The target is Phd_YefM, from Mycobacterium.

Target sequence: MEHTIGIGQLRGATCAYLRQVAAGESLYVKRRGRVVARIEAVPKGAPGGGTGQSVASPPHPVVVDLSHFRSHAGRYFDRVAAGESIVIVHQGGQLARISG

Starting minibinder sequence: MTEKEADEFAASIKKMFEKSDFDVDIDVDQNLNDPKYYDVTVVISKKEGGKKEMTEKLAKYYYYEIGGLSTFIAGMRYDYDAEIGMVFIVVLLN

Backbone model:
Amino acid sequence: MEHTIGIGQLRGATCAYLRQVAAGESLYVKRRGRVVARIEAVPKGAPGGGTGQSVASPPHPVVVDLSHFRSHAGRYFDRVAAGESIVIVHQGGQLARISG
Amino acid sequence: MTEKEADEFAASIKKMFEKSDFDVDIDVDQNLNDPKYYDVTVVISKKEGGKKEMTEKLAKYYYYEIGGLSTFIAGMRYDYDAEIGMVFIVVLLN
């Protein structure tokens, strides 16, 4: 099931929406009338990030703590709009992946 | 309400925090349910390396200060998270 929400709705109930994502839903996020991001579960068994700086490869997702994401989400969505991917983590667990 | 007017309101809020110990992160978006309204979402938290914590007393202070910035406010709410020192404020502009 896929849902579209505004960035304000996401920010106002972040944990609840991330629980929906963990349950298998995908979220599309709108800013100023345009869908700018998709939030989805992190695939099980997938490599978290890249190999760090040991291999010249495409940029890996930015890892962000849930608390910092909740307080600075607008900046992270700006980065997603610029082509970055984000993985939200909490207490050592990956909660969601956000991409453009 | 126009997008420019909502952006000016958001700019006034940013100006309140220019020299403060707090980060402010603001989004302006047209209301999904009624496009004549704008939502201004304001999140205030401690600056990285900052000296001052966002307390509930300060969160309420800023909530009321923001409420005084415009006659076009149709509604406001806030939610304070003591665990991470963050206040979430939504302003509905008409």

All the structures and binding outcomes described here come from computation, and none has been measured.

The first step is L32F+F88R, and predicted affinity increases greatly. In the binder's fourth strand, Phe88 lies against the target's Arg11 and Gly12, whereas Arg88 keeps only Gly12. Loop residue Leu32 rests on the target's Gln9, which Phe32 merely grazes. Elsewhere, the binder's Glu3 settles against the target's Arg32, and its Asp23 loses a salt bridge to the target's Arg75. These contacts do not explain the gain, and neither swap can be credited alone. Both go forward in the current lead.

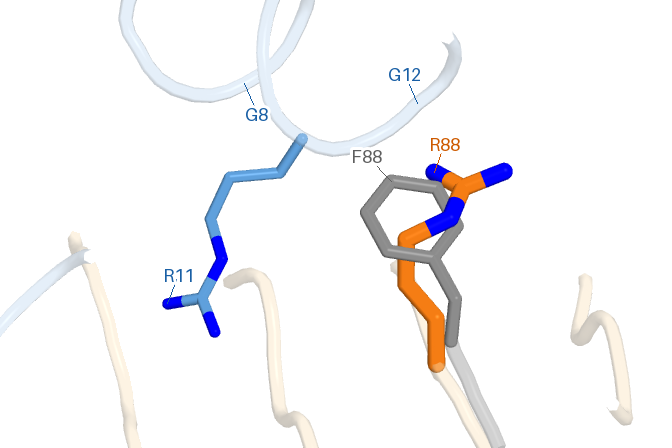
F88R beside the target's Gly8, Arg11 and Gly12, with the old side chain gray, the new one orange and target residues blue. The close-ups each come from a single predicted structure, whose polar contacts are dashed; a bond that most other predictions lack is treated as absent in the text.

D23E+E83K brings a large predicted loss. Asp23, in the binder's first strand, hydrogen-bonds to and leans on the target's His72. The longer Glu23 does both and also reaches the target's Arg75 for a salt bridge, while loop position 83 has no lasting target contact with either charge. The cost is unexplained, though placing a lysine near so arginine-rich a site could contribute.

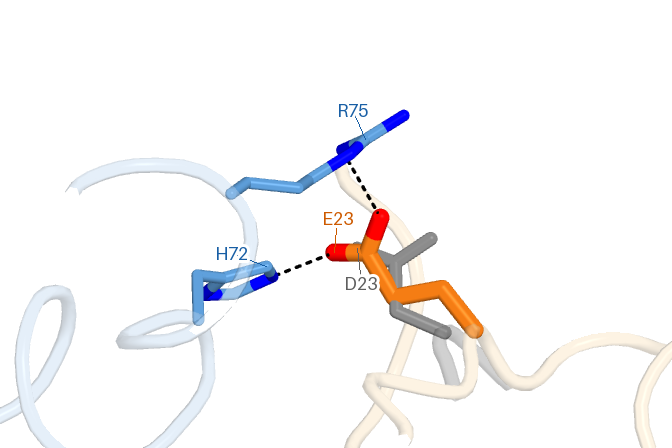
D23E with the target's His72 and Arg75.

With F32I, computed binding is essentially unchanged. Aromatic or branched, this binder loop residue only brushes the target's Gln9, so its shape probably matters little here. The current lead keeps Phe32.

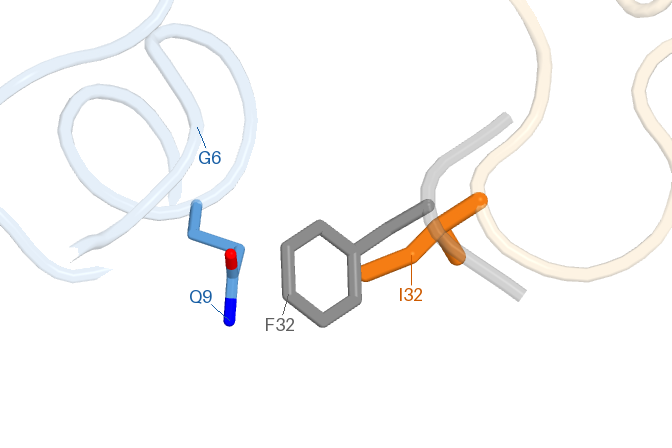
F32I near the target's Gly6 and Gln9.

M86T makes a much poorer predicted binder. Met86 extends from the binder's fourth strand to lie on the target's helical Arg70 and Ser71, but the short, polar threonine hardly reaches Ser71. The binder's Asp23 and Arg88 also stop packing against the target's His72 and Gly12, respectively. Methionine's length and flexibility seem to help seat the sheet against the target.

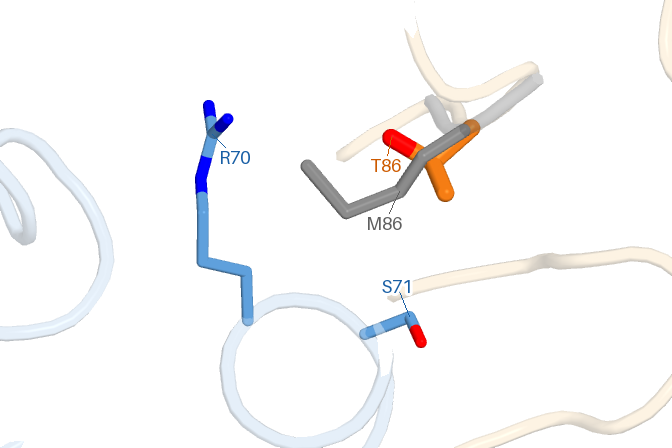
M86T opposite the target's Arg70 and Ser71.

Computed binding goes down sharply with D29E+V43K. In the current lead, Asp29 of the first strand hydrogen-bonds to the backbone of the target's Arg32, and Val43 of the second strand sits against the target's Arg11 and Ser71. The variant cannot be placed reliably on the target, so its contacts are unknown. Glutamate may overshoot the backbone, or lysine may be repelled by Arg11.

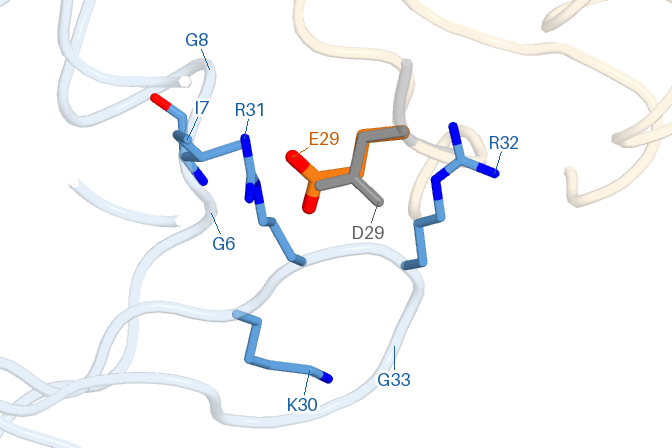
D29E, overlaid on the earlier design's pose, with the target's Gly6 to Gly8 and Lys30 to Gly33.

The next step, D25N+D29E, also gives a large predicted loss and leaves the binding mode uncertain. The binder's Asp25, in the first strand, is richly connected: it forms salt bridges with the target's Arg11 and Arg75, rests against His72 and Gly74, and hydrogen-bonds to the backbone of Gly74 and Arg75. Asparagine keeps the shape but gives up the charge those arginines complement. That is a plausible cause, but D29E is present again and could equally be responsible.

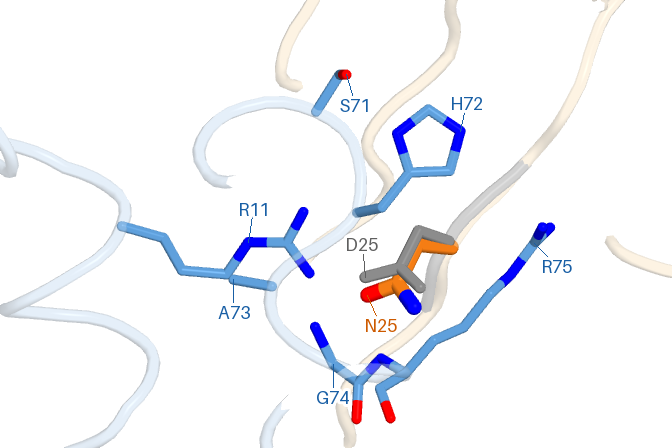
D25N, overlaid on the earlier design's pose, with the target's Arg11 and Ser71 to Arg75.

For E3K+D23V, predicted affinity decreases steeply. Glu3, in the binder's first helix, packs and pairs its charge with the target's Arg32, so lysine would turn an attraction into a repulsion. At binder position 23, valine cannot supply the side-chain hydrogen bond to the target's His72. Either could be costly, and no dependable model of the complex emerges to tell them apart.

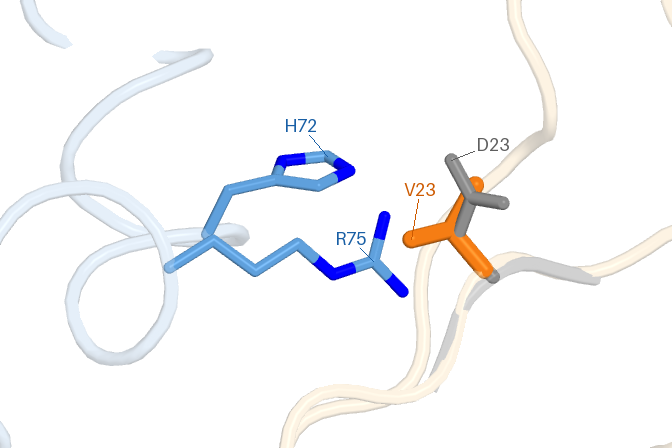
D23V, overlaid on the earlier design's pose, with the target's His72 and Arg75.

D29G+D81G yields a far poorer predicted binder, again without a trustworthy pose. The swaps remove the Asp29 side chain that holds the backbone of the target's Arg32, along with the third-strand Asp81 that forms a salt bridge with the target's Arg70. Glycines may also loosen the binder's strands, so the damage could lie in the fold as well as at the interface.

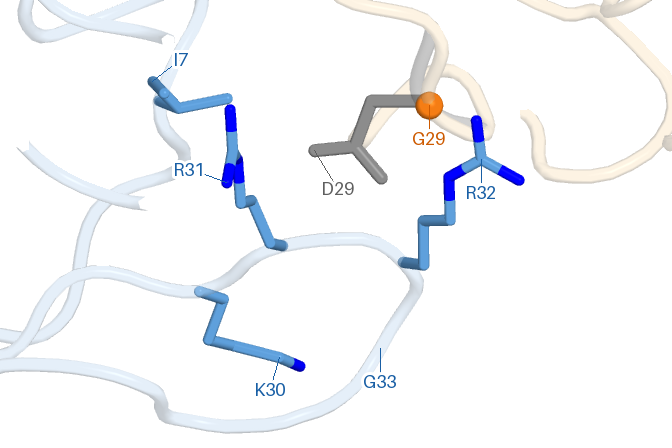
D29G, overlaid on the earlier design's pose, with the target's Ile7 and Lys30 to Gly33.

Under D7A, computed binding goes down heavily. Asp7 sits a helical turn from Glu3 in the binder, and both form salt bridges with the target's Arg32. With alanine, no convincing docked arrangement is found. Since this swap stands alone and alanine is normally comfortable in a helix, the missing carboxylate is the likely cause, and Glu3 apparently cannot compensate.

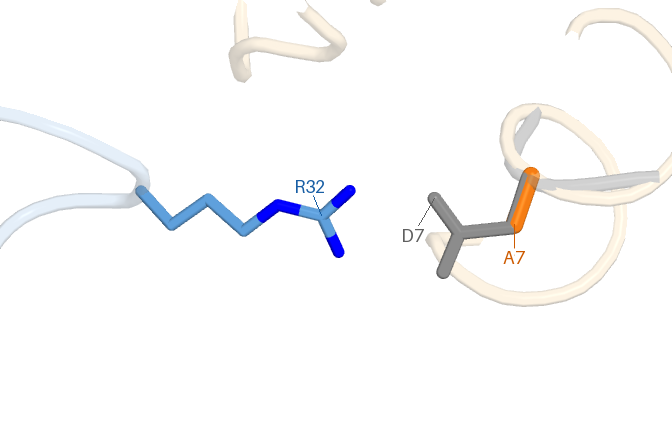
D7A, overlaid on the earlier design's pose, with the target's Arg32.

D23W is a predicted loss, though a less severe one. Tryptophan lies against the target's His72 and Arg75 but lacks the aspartate's hydrogen bond to His72. The neighboring binder residues Val24 and Asp25 also lose hydrogen bonds involving the backbone at the target's Arg75 contact. The ring seems to add surface at the expense of the close polar fit along this strand.

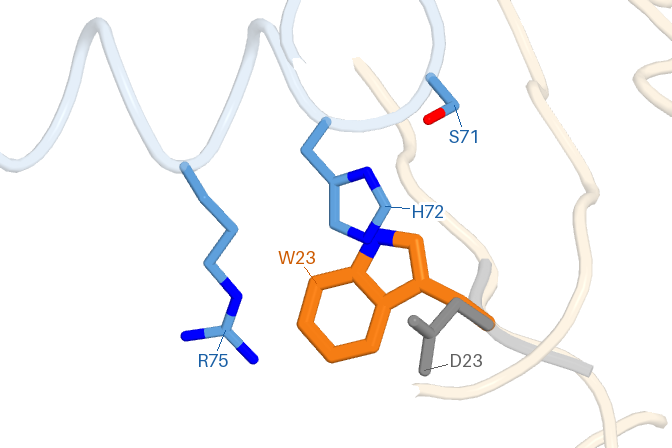
D23W beside the target's Ser71, His72 and Arg75.

Predicted affinity decreases a great deal with V24L+I84F. Binder position 24 keeps its backbone hydrogen bond to the target's Arg75, and Phe84, in a binder loop, covers the target's Ser67 and Arg70 just as isoleucine does. The contacts offer no explanation. Leucine is less suited to a strand than valine and the ring may fit awkwardly, but the two effects cannot be separated.

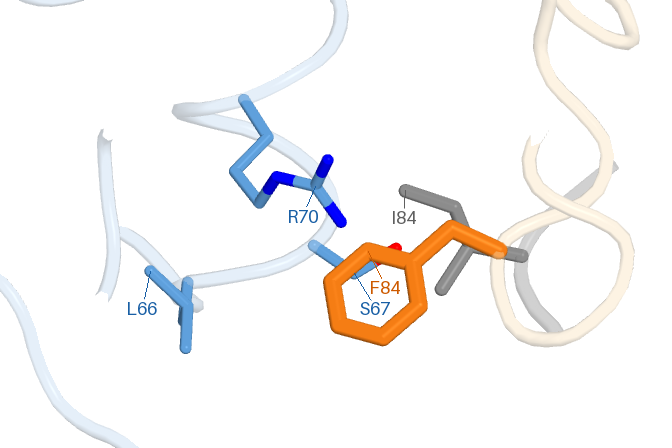
I84F with the target's Leu66, Ser67 and Arg70.

M86F+R88N produces a much poorer predicted binder. Phe86 stays on the target's Arg70 but gives up Ser71, and Asn88 only skims the target's Arg11 and Gly12, where Arg88 rests on Gly12. The binder's Asp23 also stops packing on the target's His72. Like threonine, phenylalanine fails to span both of methionine's partners, although the shorter residue at 88 may share the blame.

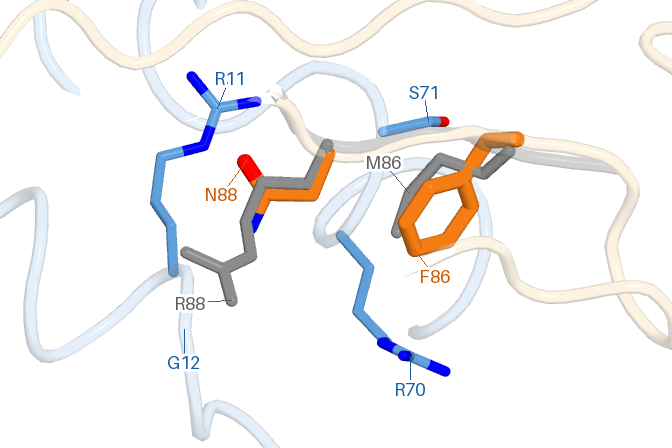
M86F+R88N with the target's Arg11, Gly12, Arg70 and Ser71.

A large predicted loss follows D81E+R88N. Glu81 preserves the salt bridge to the target's Arg70, but the binder's Ile84 no longer lies against that arginine. Asn88 leaves the target's Gly12 and makes only glancing contact with Arg11. The binder's Asp23 regains its salt bridge to the target's Arg75, to no net benefit. Weaker packing is a reasonable suspect, with either swap a possible source.

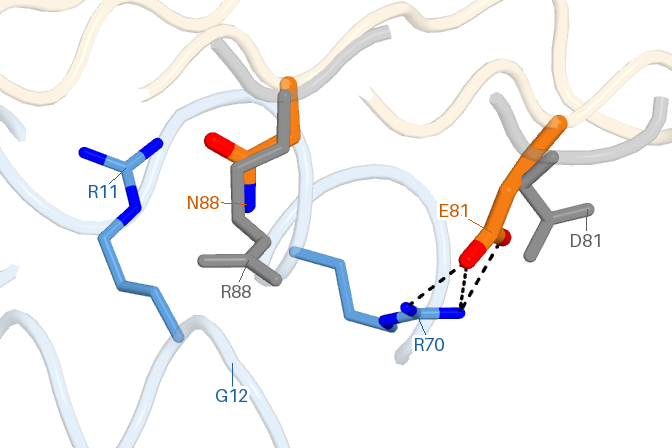
D81E+R88N with the target's Arg11, Gly12 and Arg70.

With D79F, computed binding goes up. Neither aspartate nor phenylalanine at this position in the binder's third strand holds a lasting contact with the target, but the binder's Arg88 now lies against the target's Arg11. The effect is presumably indirect, perhaps because phenylalanine favors a strand more than aspartate does and steadies the sheet. Phe79 joins the current lead.

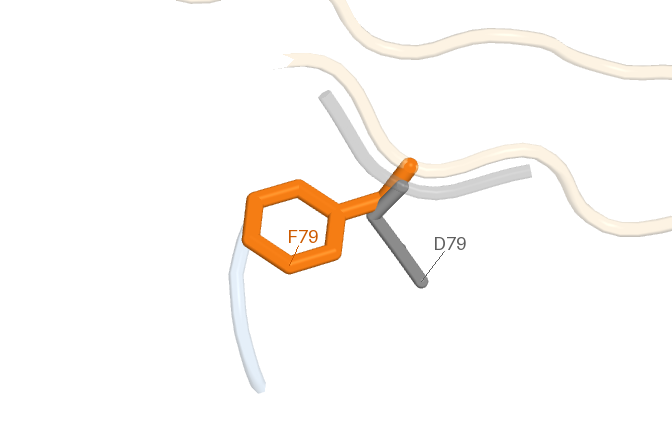
D79F, with no target residue near enough to be drawn.

I84W sends computed binding down sharply. Tryptophan retains isoleucine's contacts with the target's Ser67 and Arg70 and adds Leu66, so a loss of contacts is not the explanation. Taken with the Phe84 variant, the result suggests that this binder loop accommodates a compact aliphatic side chain better than an aromatic ring.

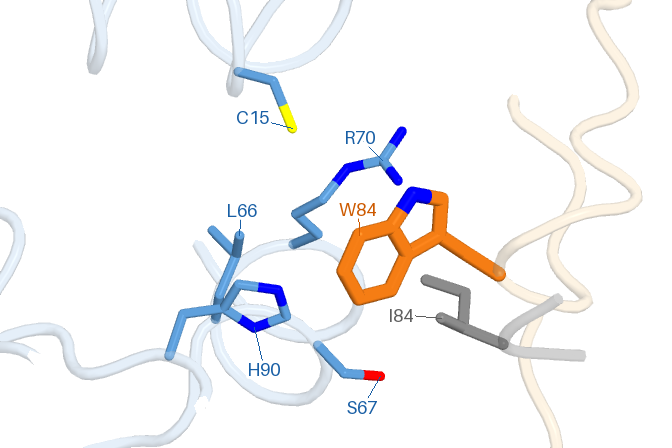
I84W among the target's Cys15, Leu66, Ser67, Arg70 and His90.

For S45Y, the outcome is a large predicted loss. Ser45, in the binder's second strand, only just meets the target's Ser71 and His72. Tyrosine presses against both and hydrogen-bonds to His72 and Arg75. However, the binder's Asp23 loses its hold on His72, and its Asp25 trades a hydrogen bond to the backbone of the target's Arg75 for one to Ala73. The ring appears to displace interactions worth more than its own.

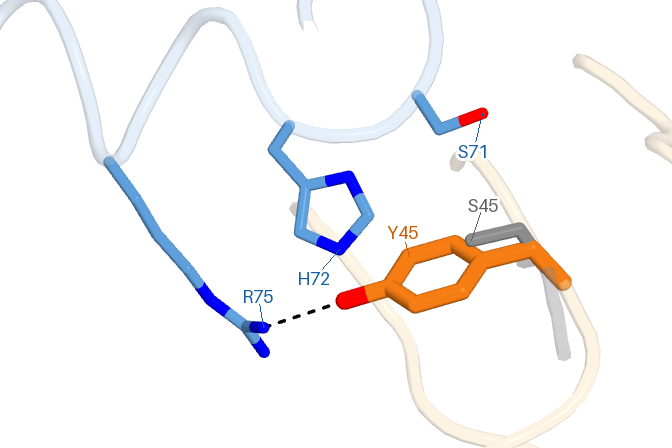
S45Y with the target's Ser71, His72 and Arg75.

F32I+G75R gives a better predicted binder. Neither binder position engages the target consistently, before or after, so the contacts leave the gain unexplained. F32I was neutral on an earlier lead, which hints at G75R, and replacing a glycine could stiffen the third strand. That swap is never tested alone, however. Both are carried into the current lead.

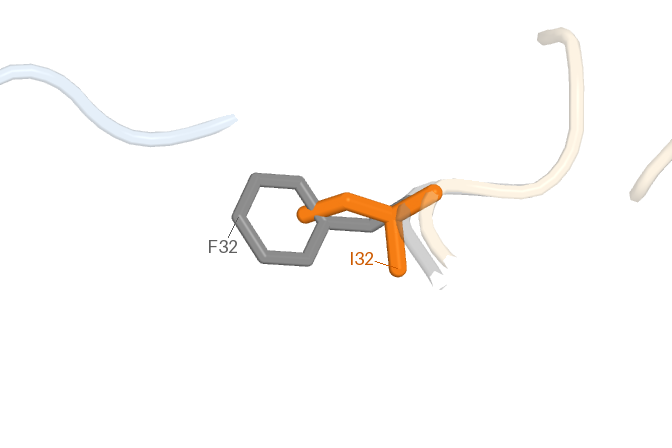
F32I, with no target residue close enough to appear.

With D25S+R88Q, predicted affinity decreases greatly, and the complex can no longer be modelled with confidence. Serine removes the charge that the binder's Asp25 presents to the target's Arg11 and Arg75, while glutamine shortens the side chain at 88 that lies against Arg11. Both variants lacking Asp25 fare badly, consistent with a need for that charge, but each carries another swap.

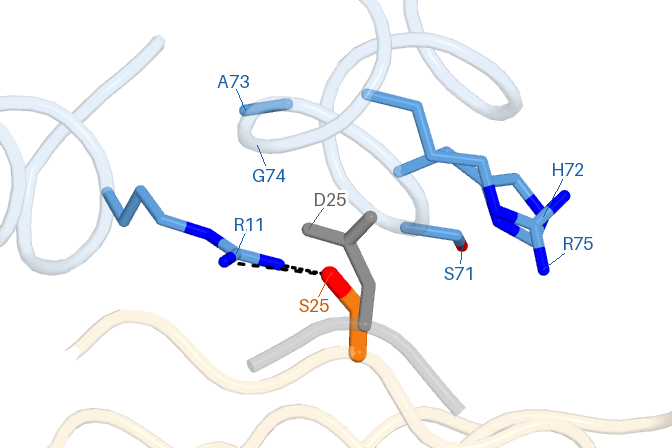
D25S, overlaid on the earlier design's pose, with the target's Arg11 and Ser71 to Arg75.

The best design overall is the lead produced by F32I+G75R. It differs from the start by L32I+G75R+D79F+F88R and is a far better predicted binder, with a confidently modelled interface.

Final sequence: MTEKEADEFAASIKKMFEKSDFDVDIDVDQNINDPKYYDVTVVISKKEGGKKEMTEKLAKYYYYEIGGLSTFIARMRYFYDAEIGMVRIVVLLN

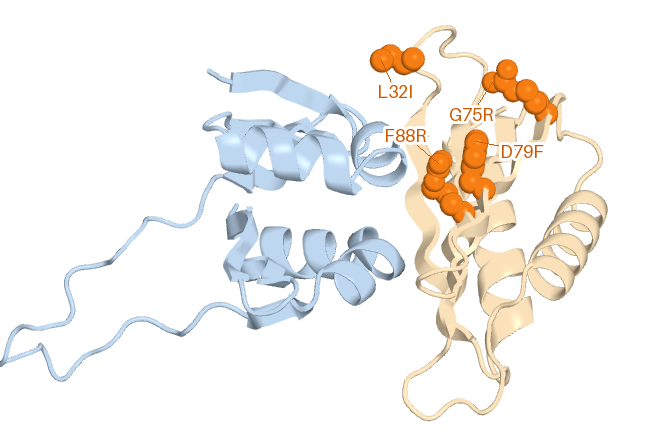
The final complex, with the target pale blue, the binder pale orange and side chains that differ from the start shown as orange spheres.

The predictions favor a binder that meets this target's arginines with well-placed carboxylates. Glu3 and Asp7 pair with the target's Arg32, Asp25 with Arg11 and Arg75, Asp27 with Arg11 and Arg31, and Asp81 with Arg70. Of these, only Asp7 is shown to matter by a swap of its own. Along the binder's first strand, short aspartates at 23 and 29 hydrogen-bond to the target's His72 and Arg32 backbone, while the main chain at 24 and 28 bonds to the target's Arg75 and Arg32.

For packing, the models favor moderate, nonaromatic side chains: Val43 against the target's Arg11 and Ser71, Ile84 against Ser67 and Arg70, and the flexible Met86 across Arg70 and Ser71. Binder position 45 is best left small, and arginine at 88 features in every improved design, though its contribution is never isolated.

The changes to avoid are removing or reversing the interface's negative charges, shortening Met86, and putting large rings at binder positions 23, 45 or 84, even when they add contacts. Variants that lengthen an interface aspartate to glutamate also fare poorly, albeit always alongside another swap. The predicted gains come with the acidic contact residues left in place and changes made around them, including at positions that do not touch the target.